# Designing a nanobody against a DUF1870 family protein

Target, a DUF1870 family protein from Gammaproteobacteria: MSWSKLNNFELQALRKLLCLDVSEAAELIGGVTNRTWQYWEVGRNEIPCEIDYEMYGLTSLRNQLIDKSVEEVELGDLGPLRWYHMFEPKNGERKDGHIYFIDDYPACNKVHWRLHQSVLAYLFAEGGEVELDANAPLNKESYIYKWFNFLTDEQLEDAKNEEIFRQKGIID

Starting nanobody, numbered sequentially along its chain: EVQLVESGGGLVQTGDSLRLSCAASGSLYDFNDMAWFRQAPGKQRELVARVIVGSPPQYADFAKVRFTISRDTAKQTVYLQMSSLRPEDTAVYYCAVRDVDGSYWGQGTQVTVSS

Here is the predicted structure of the unmutated complex.
């Protein structure tokens, strides 16, 4: 399918598919007010092309995560999947678009958390034998776990490179 | 932290060609989704070209014949070859790259086409 400009109904449909509420999409995707985003969704104002790019990109990533999860095992073999609860950031935590989960996992941004929920919802709805559970054991070998938690040998090597970059003043 | 650095902009004449480059200065997890946008003075930003690995490049109507997007995965670099430039191509050109953790945007490079 060739790239095309989203109309207002398609923007709303993709937002809902990604499990984002209006305030989350407006702030984190649009960098705009709730009213501005709502005017896009009701067709009152033209949607900027940056929004098309971001929404198609997130939808493409969603599809990639689903495909990789299904390739890895047949749906019946996924087992219970960990459903993460979002907790409000504690006072003094960073505000660079990352949030913290109290369930002892590393910080991730809220868009990634919502995308994770969207992927898990699909796997549950299509799998029949897939269970969502807040206390599910972590399947650290699964693609969806590694993506969400960045706990791979590549991520460890990237962390070593990040320290070198910090020492050279490229990052903080 | 990944930064995108555009280069290759400048002042050229109608009919000239120009090649824009956009290189990532840090390691990307995936180098699968790249795009060029442009914004002329007083206009909204618009898509010029996009490439997703495994699919043919996509172009805006004004770019289909005259512009070519390409990439060099080893260098983490995306290119925009522009030919037969016209004054209406005058704009700031931005690159964007989507990785697994989100999108990155460059600061832009100015292209000015004189008559």
């Amino acid at each position: 399918m060739s790239w095309s400009k989203l109309n207002n109904f398609e923007l709303q449909a993709l937002r809902k598919l990604l499990c984002l509420d209006v305030s989350e999409a407006a702030e984190l995707i649009g960098g705009v007010t709730n009213r501005t985003w709502q005017y896009w969704e009701v067709g009152r104002n033209e949607i900027p092309c940056e929004i098309d790019y971001e929404m198609y990109g997130l939808t493409s990533l969603r599809n990639q995560l689903i495909d990789k999860s299904v390739e890895e095992v047949e749906l019946g073999d996924l087992g219970p999947l960990r459903w993460y609860h979002m907790f409000e950031p504690k006072n003094g935590e960073r505000k660079d678009g990352h949030i913290y989960f109290i369930d002892d996992y590393p910080a991730c941004n809220k868009v990634h958390w919502r995308l994770h929920q969207s992927v898990l919802a699909y796997l549950f709805a299509e799998g029949g034998e897939v269970e969502l559970d807040a206390n599910a054991p972590l399947n650290k070998e699964s693609y969806i776990y590694k993506w969400f938690n960045f706990l791979t040998d590549e991520q460890l090597e990237d962390a070593k490179n990040e320290e070198i970059f910090r020492q050279k003043g490229i990052i903080d | 932290e990944v930064q995108l650095v555009e280069s290759g902009g400048g002042l050229v004449q109608t009919g000239d060609s120009l090649r824009l480059s956009c290189a990532a200065s840090g390691s990307l997890y995936d180098f699968n989704d790249m795009a060029w946008f442009r914004q002329a003075p007083g206009k909204q930003r618009e898509l010029v070209a996009r490439v997703i690995v495994g699919s043919p490049p996509q172009y805006a109507d004004f770019a289909k014949v005259r512009f070519t997007i390409s990439r060099d995965t080893a260098k983490q670099t995306v290119y925009l070859q522009m030919s037969s430039l016209r004054p209406e191509d005058t704009a700031v050109y931005y690159c964007a790259v989507r990785d697994v953790d989100g999108s990155y945007w460059g600061q832009g490079t100015q292209v000015t086409v004189s008559s």

All structures and binding effects here are computed rather than measured.

## Design 1

Should I prioritize D33->A, Q58->P, R98->I and S103->Y when choosing which binders to make?

Prediction: No, expected binding falls sharply. Originally, binder R98 forms a salt bridge and S103 a hydrogen bond with target E54, while binder Q58 rests against target W3. The variant cannot be placed reliably, so losing these contacts is only a possible cause.

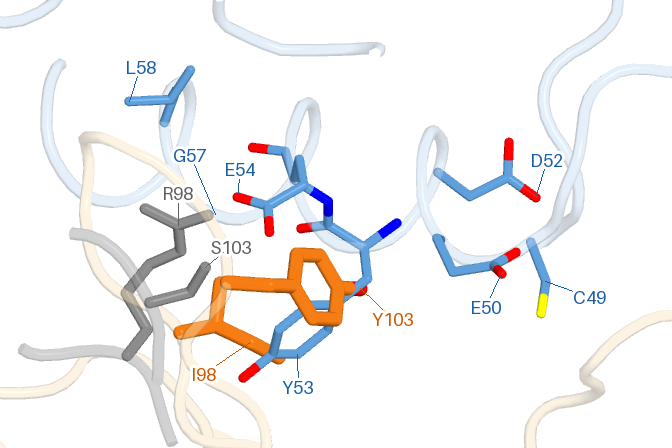
S103->Y and R98->I overlaid on the earlier pose near target Y53 and E54, with old side chains gray, new ones orange and target residues blue. Dashes in these pictures mark polar contacts in a single prediction; a bond that most other predictions lack is treated as absent in the text.

## Design 2

Do D33->L and V53->R make the binder–target association less stable?

Prediction: No, the modelled association becomes more stable. Binder L33 lies against target Y53, which the aspartate only grazed, and a hydrophobic side chain plausibly suits that ring better. Binder R53 reaches target Q64, and binder R50 gains a salt bridge to target D52. Both mutations carry forward as the best design so far.

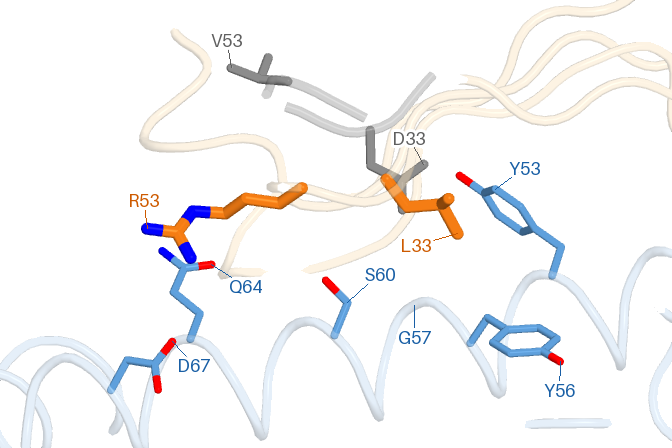
D33->L and V53->R beside target Y53, Y56 and Q64.

## Design 3

Would you expect Y29->D, Y59->F, V97->T and S103->P to destabilize the complex?

Prediction: Yes, severely. Binder positions 59 and 97 keep their backbone hydrogen bonds, and 29 still has no steady contact. Binder P103 lacks the hydroxyl that bonded to target E54, and binder R45 loses target C49 and its salt bridge to E50. These losses may outweigh gains elsewhere.

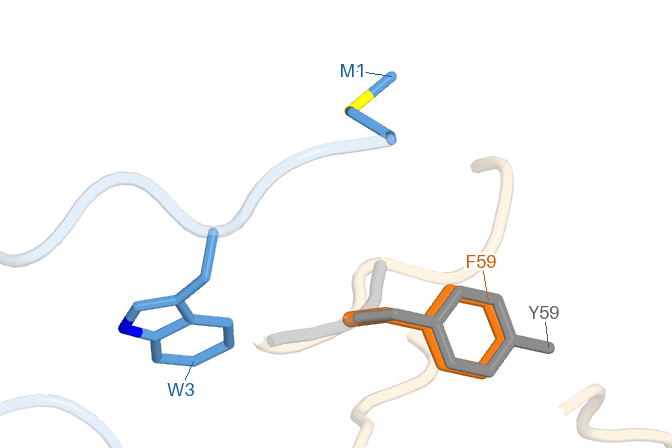
Y59->F beside target M1 and W3.

## Design 4

Do D30->E and L33->P make this nanobody a weaker binder?

Prediction: Yes, much weaker in the model. Binder D30 only brushed target Q64, whereas binder L33 leaned on target Y53. No dependable pose emerges, but proline may distort this CDR1 loop as well as remove the leucine contact.

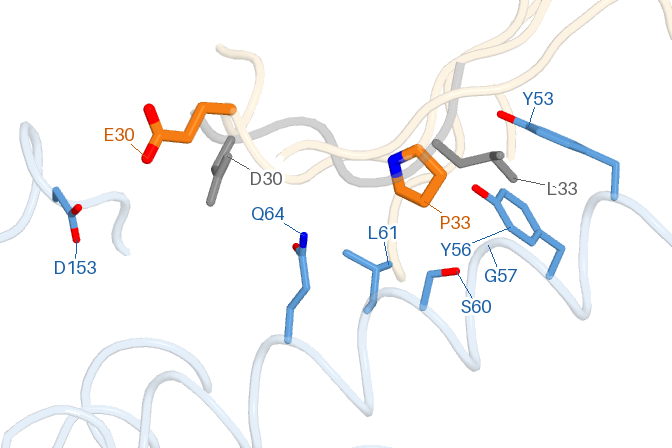
L33->P and D30->E near target Y53, G57 and Q64.

## Design 5

Do D30->Y and R98->S impair binding?

Prediction: Yes, computed binding is impaired. Binder S98 keeps the backbone hydrogen bond to target Y53 but loses the salt bridge to E54 and the packing against G57 and L58. Serine is probably too small to cover that patch. The binder shifts, and its Y30 meets target I171.

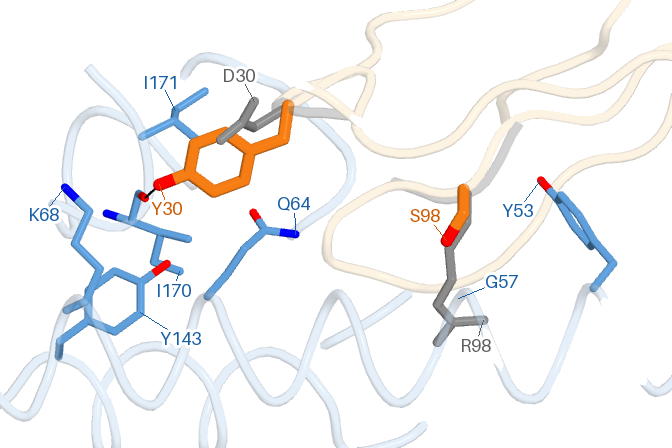
R98->S and D30->Y near target Y53, G57 and I171, with the old binder overlaid on the new pose.

## Design 6

What's the binding outcome of R53->L and P57->W?

Prediction: A reduction in expected binding. Binder L53 gives up arginine's contact with target Q64, while binder W57, like the proline, only skims target M1. Both new hydrophobic side chains find little to touch, though neither can be blamed alone.

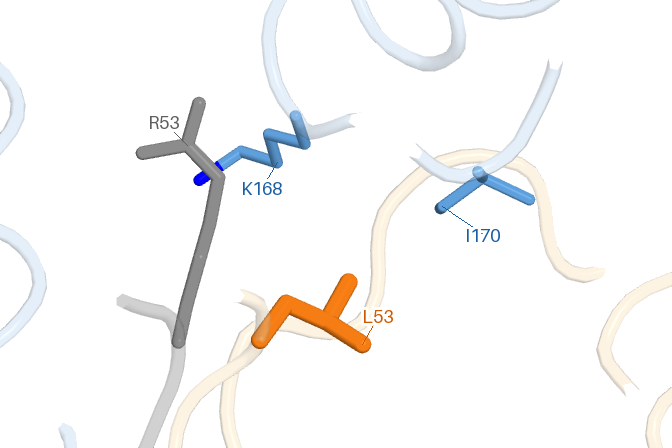
R53->L with target K168 and I170, the old binder overlaid on the new pose.

## Design 7

Should I prioritize Y59->E and R98->K?

Prediction: No, modelled binding falls. Binder K98 retains the salt bridge to target E54 but loses the L58 contact and the backbone hydrogen bond to Y53. Binder positions 58 and 59 also lose hold of target M1. Preserving the charge at 98 does not preserve this interface.

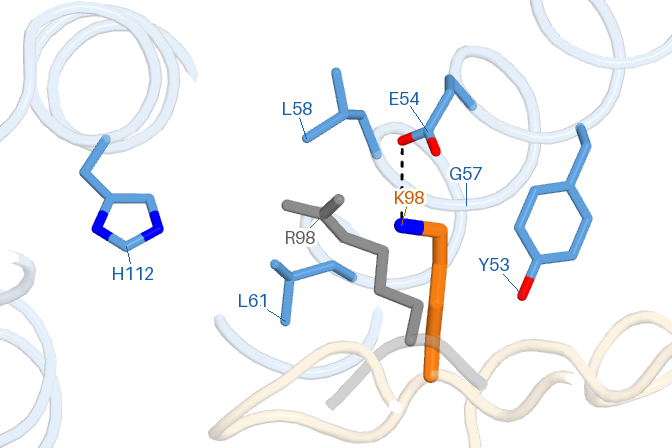
R98->K beside target Y53, E54 and L58.

## Design 8

Do D30->N, L33->W, P57->N and Q58->D make the association less stable?

Prediction: Yes, far less stable by computation. Previously, binder L33 touched target Y53, and binder Q58 touched target M1 and W3. Tryptophan may be too bulky at 33, but with four mutations and no trustworthy pose, the cause stays open.

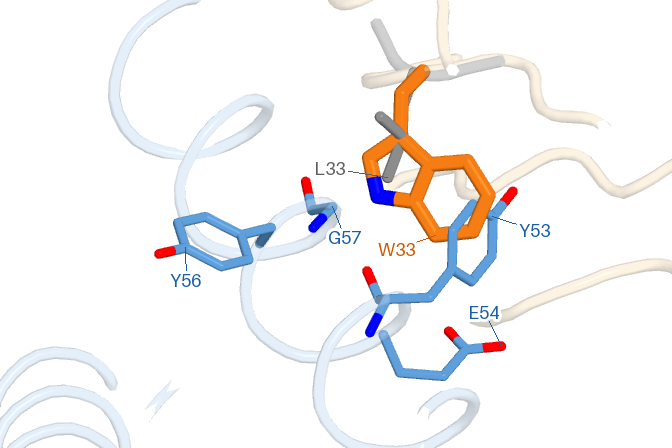
L33->W overlaid on the earlier pose near target Y53, Y56 and G57.

## Design 9

Would you expect Y29->E, F31->A, L33->Q and R53->V to destabilize the complex?

Prediction: No, stability likely stays about the same. Binder Q33 still lies against target Y53 and adds a hydrogen bond to its backbone, perhaps offsetting lost contacts with target Q64 and M1. Binder K64 gains a hydrogen bond to target S2, and binder positions 29 and 31 remain without steady partners. These mutations are not kept.

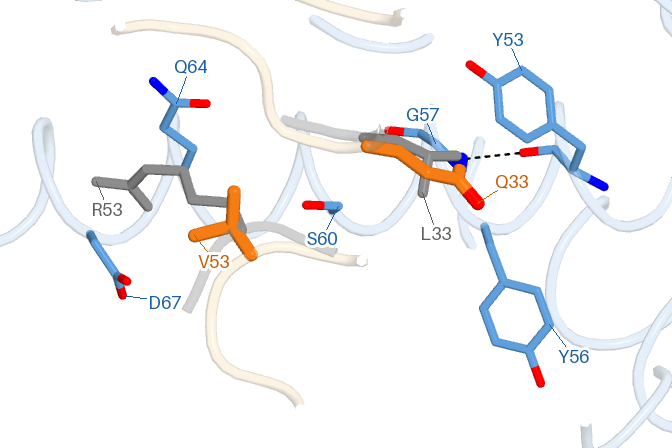
L33->Q and R53->V beside target Y53 and Q64.

## Design 10

Do P57->L and V97->I make this nanobody a weaker binder?

Prediction: Yes, it is expected to be weaker. Binder I97 keeps the backbone hydrogen bond to target Y53, while binder positions 57 and 58 lose touch with target M1. These small differences do not clearly explain the decline.

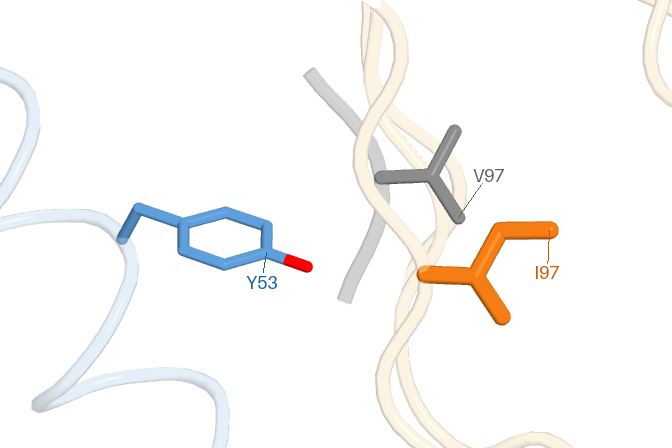
V97->I beside target Y53.

## Design 11

Do L33->V and A96->Y impair binding?

Prediction: Yes, modelled binding is greatly impaired. Binder L33 and A96 both sat against target Y53. The variant has no reliable placement, but shortening one side chain and greatly enlarging the other could spoil the fit around that ring.

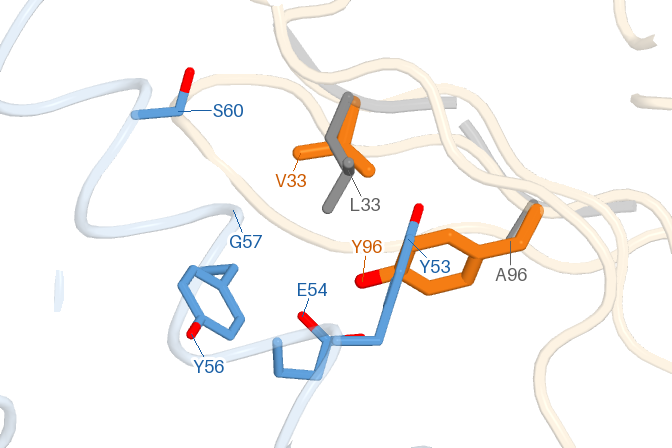
L33->V and A96->Y overlaid on the earlier pose near target Y53 and Y56.

## Design 12

What's the binding outcome of Y59->N and R98->K?

Prediction: A reduction in computed binding. As in design 7, binder K98 pairs with target E54, but the backbone hydrogen bonds to target Y53 and M1 disappear, along with the L58 contact. Both designs also mutate binder Y59, so lysine's own effect is unresolved.

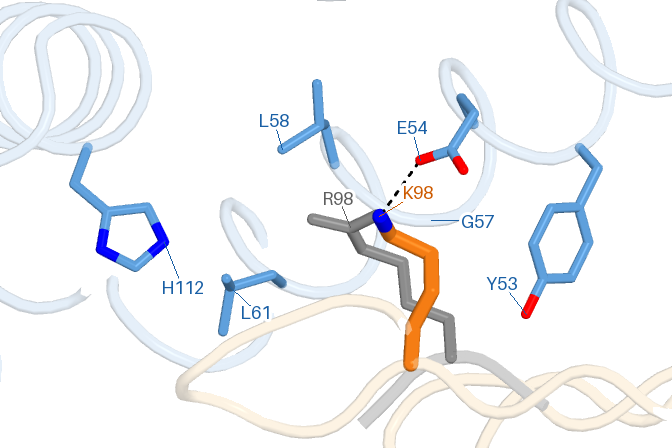
R98->K beside target Y53, E54 and G57.

## Design 13

Should I prioritize R53->Q and S103->T?

Prediction: Yes, expected binding rises. Binder T103 keeps the hydrogen bond to target E54 and adds contact with Y53, plausibly through its extra methyl group. Binder Q53 lets go of target Q64, which binder F31 now meets, and binder L33 gains a backbone hydrogen bond to target Y53. Both mutations join the best design so far.

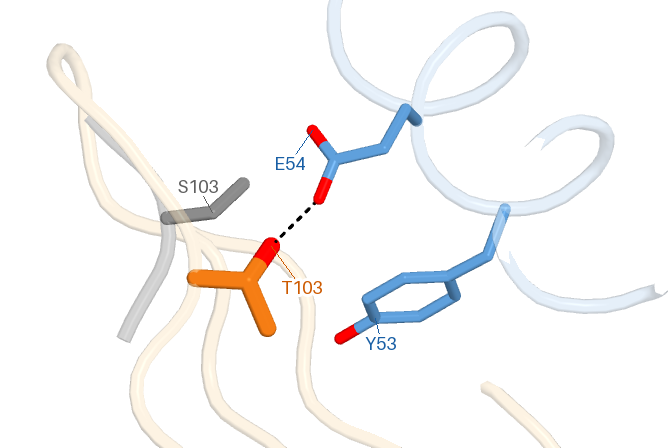
S103->T beside target Y53 and E54.

## Design 14

Do M34->I, Q53->R, R98->Y and D99->L make the association less stable?

Prediction: No, the computed association becomes more stable. Binder Y98 gives up the salt bridge to target E54 but covers Y53, G57 and L58, a patch that should suit a flat ring. The restored binder R53 meets target Q64 and forms a salt bridge with D67, while binder N32 gains hydrogen bonds to target S60. Binder I34 and L99 make little or no contact. All four mutations enter the best design so far, with their separate effects unknown.

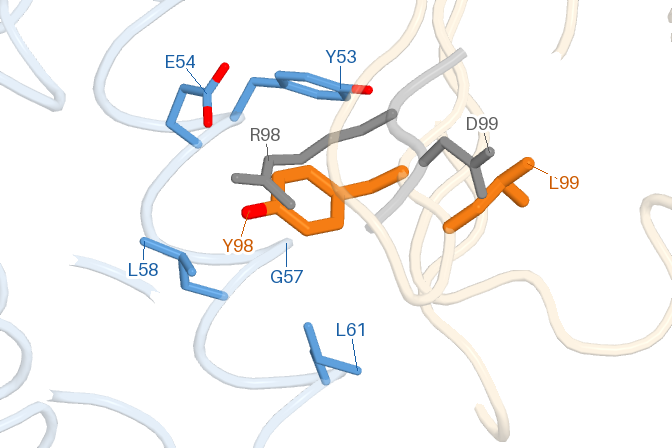
R98->Y and D99->L beside target Y53, G57, L58 and L61.

## Design 15

Would you expect Y98->N and T103->R to destabilize the complex?

Prediction: Yes, likely by a large margin. Binder N98 touches target G57 but loses Y53 and L58. Binder R103 trades its hold on target Y53 for a salt bridge to E54, and binder N32 loses some hydrogen bonds. The new charge pair apparently cannot compensate.

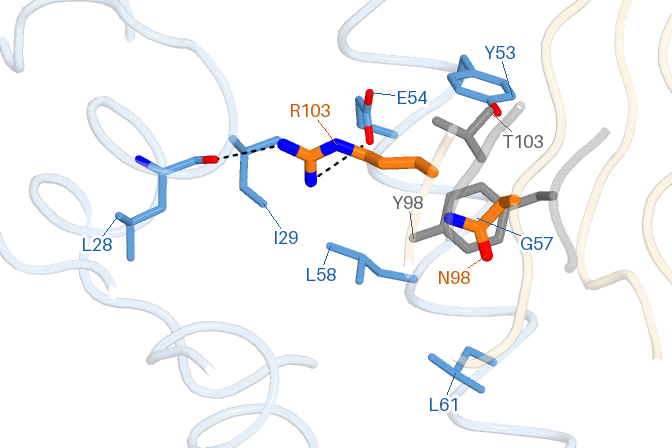
Y98->N and T103->R beside target Y53, E54, G57 and L58.

## Design 16

Do N32->Q, Q58->V, T103->K and Y104->I make this nanobody a weaker binder?

Prediction: Yes, far weaker in the model. Binder N32 made hydrogen bonds with target S60, Q64 and the backbone of L61, whereas the longer glutamine makes only glancing contacts. The pose moves, binder V58 meets target K5 instead of W3, and binder K103 pairs with target E54. The lost hydrogen bonds are a plausible contributor.

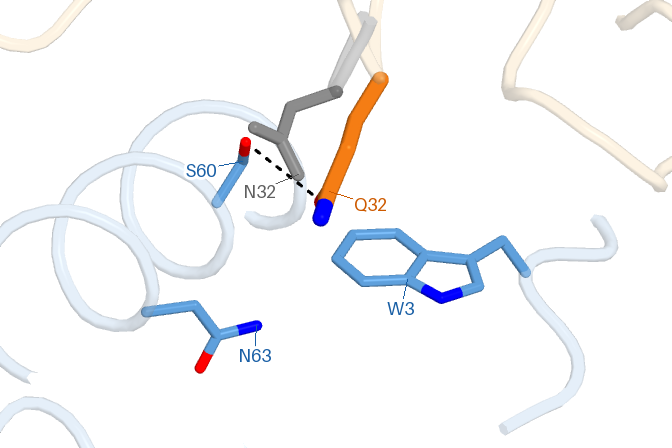
N32->Q near target W3, S60 and N63, with the old binder overlaid on the new pose.

## Which design comes out best?

Design 14 is predicted to bind far better than the start. It carries D33->L, M34->I, V53->R, R98->Y, D99->L and S103->T.

Final sequence: EVQLVESGGGLVQTGDSLRLSCAASGSLYDFNLIAWFRQAPGKQRELVARVIRGSPPQYADFAKVRFTISRDTAKQTVYLQMSSLRPEDTAVYYCAVYLVDGTYWGQGTQVTVSS

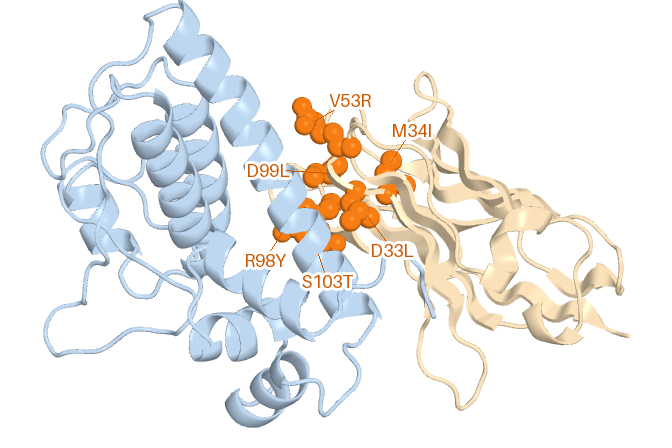
The final complex, with the target pale blue, the binder pale orange and side chains that differ from the start as orange spheres.

## What does this target want from a binder?

The predictions favor enclosing target Y53 with binder L33, A35, F37, A96, Y98, T103 and W105. Because every design combines mutations, preferences at single positions are inferences.

On the binder, position 33 appears to suit leucine and tolerate glutamine. Position 98 favors a broad side chain such as tyrosine that covers target G57 and L58, and 103 favors a small hydroxyl-bearing one such as threonine. Around this core, binder N32 supplies hydrogen bonds, while binder R45, R50 and R53 pair with target E50, D52 and D67, respectively. Arginine at 53 seems replaceable in some settings.

The predictions disfavor designs with alanine, valine, proline or tryptophan at binder position 33, a bulky residue at 96, a short one at 98, or disrupted bonding at 32. They also argue against sacrificing contacts with target Y53 for a salt bridge to target E54.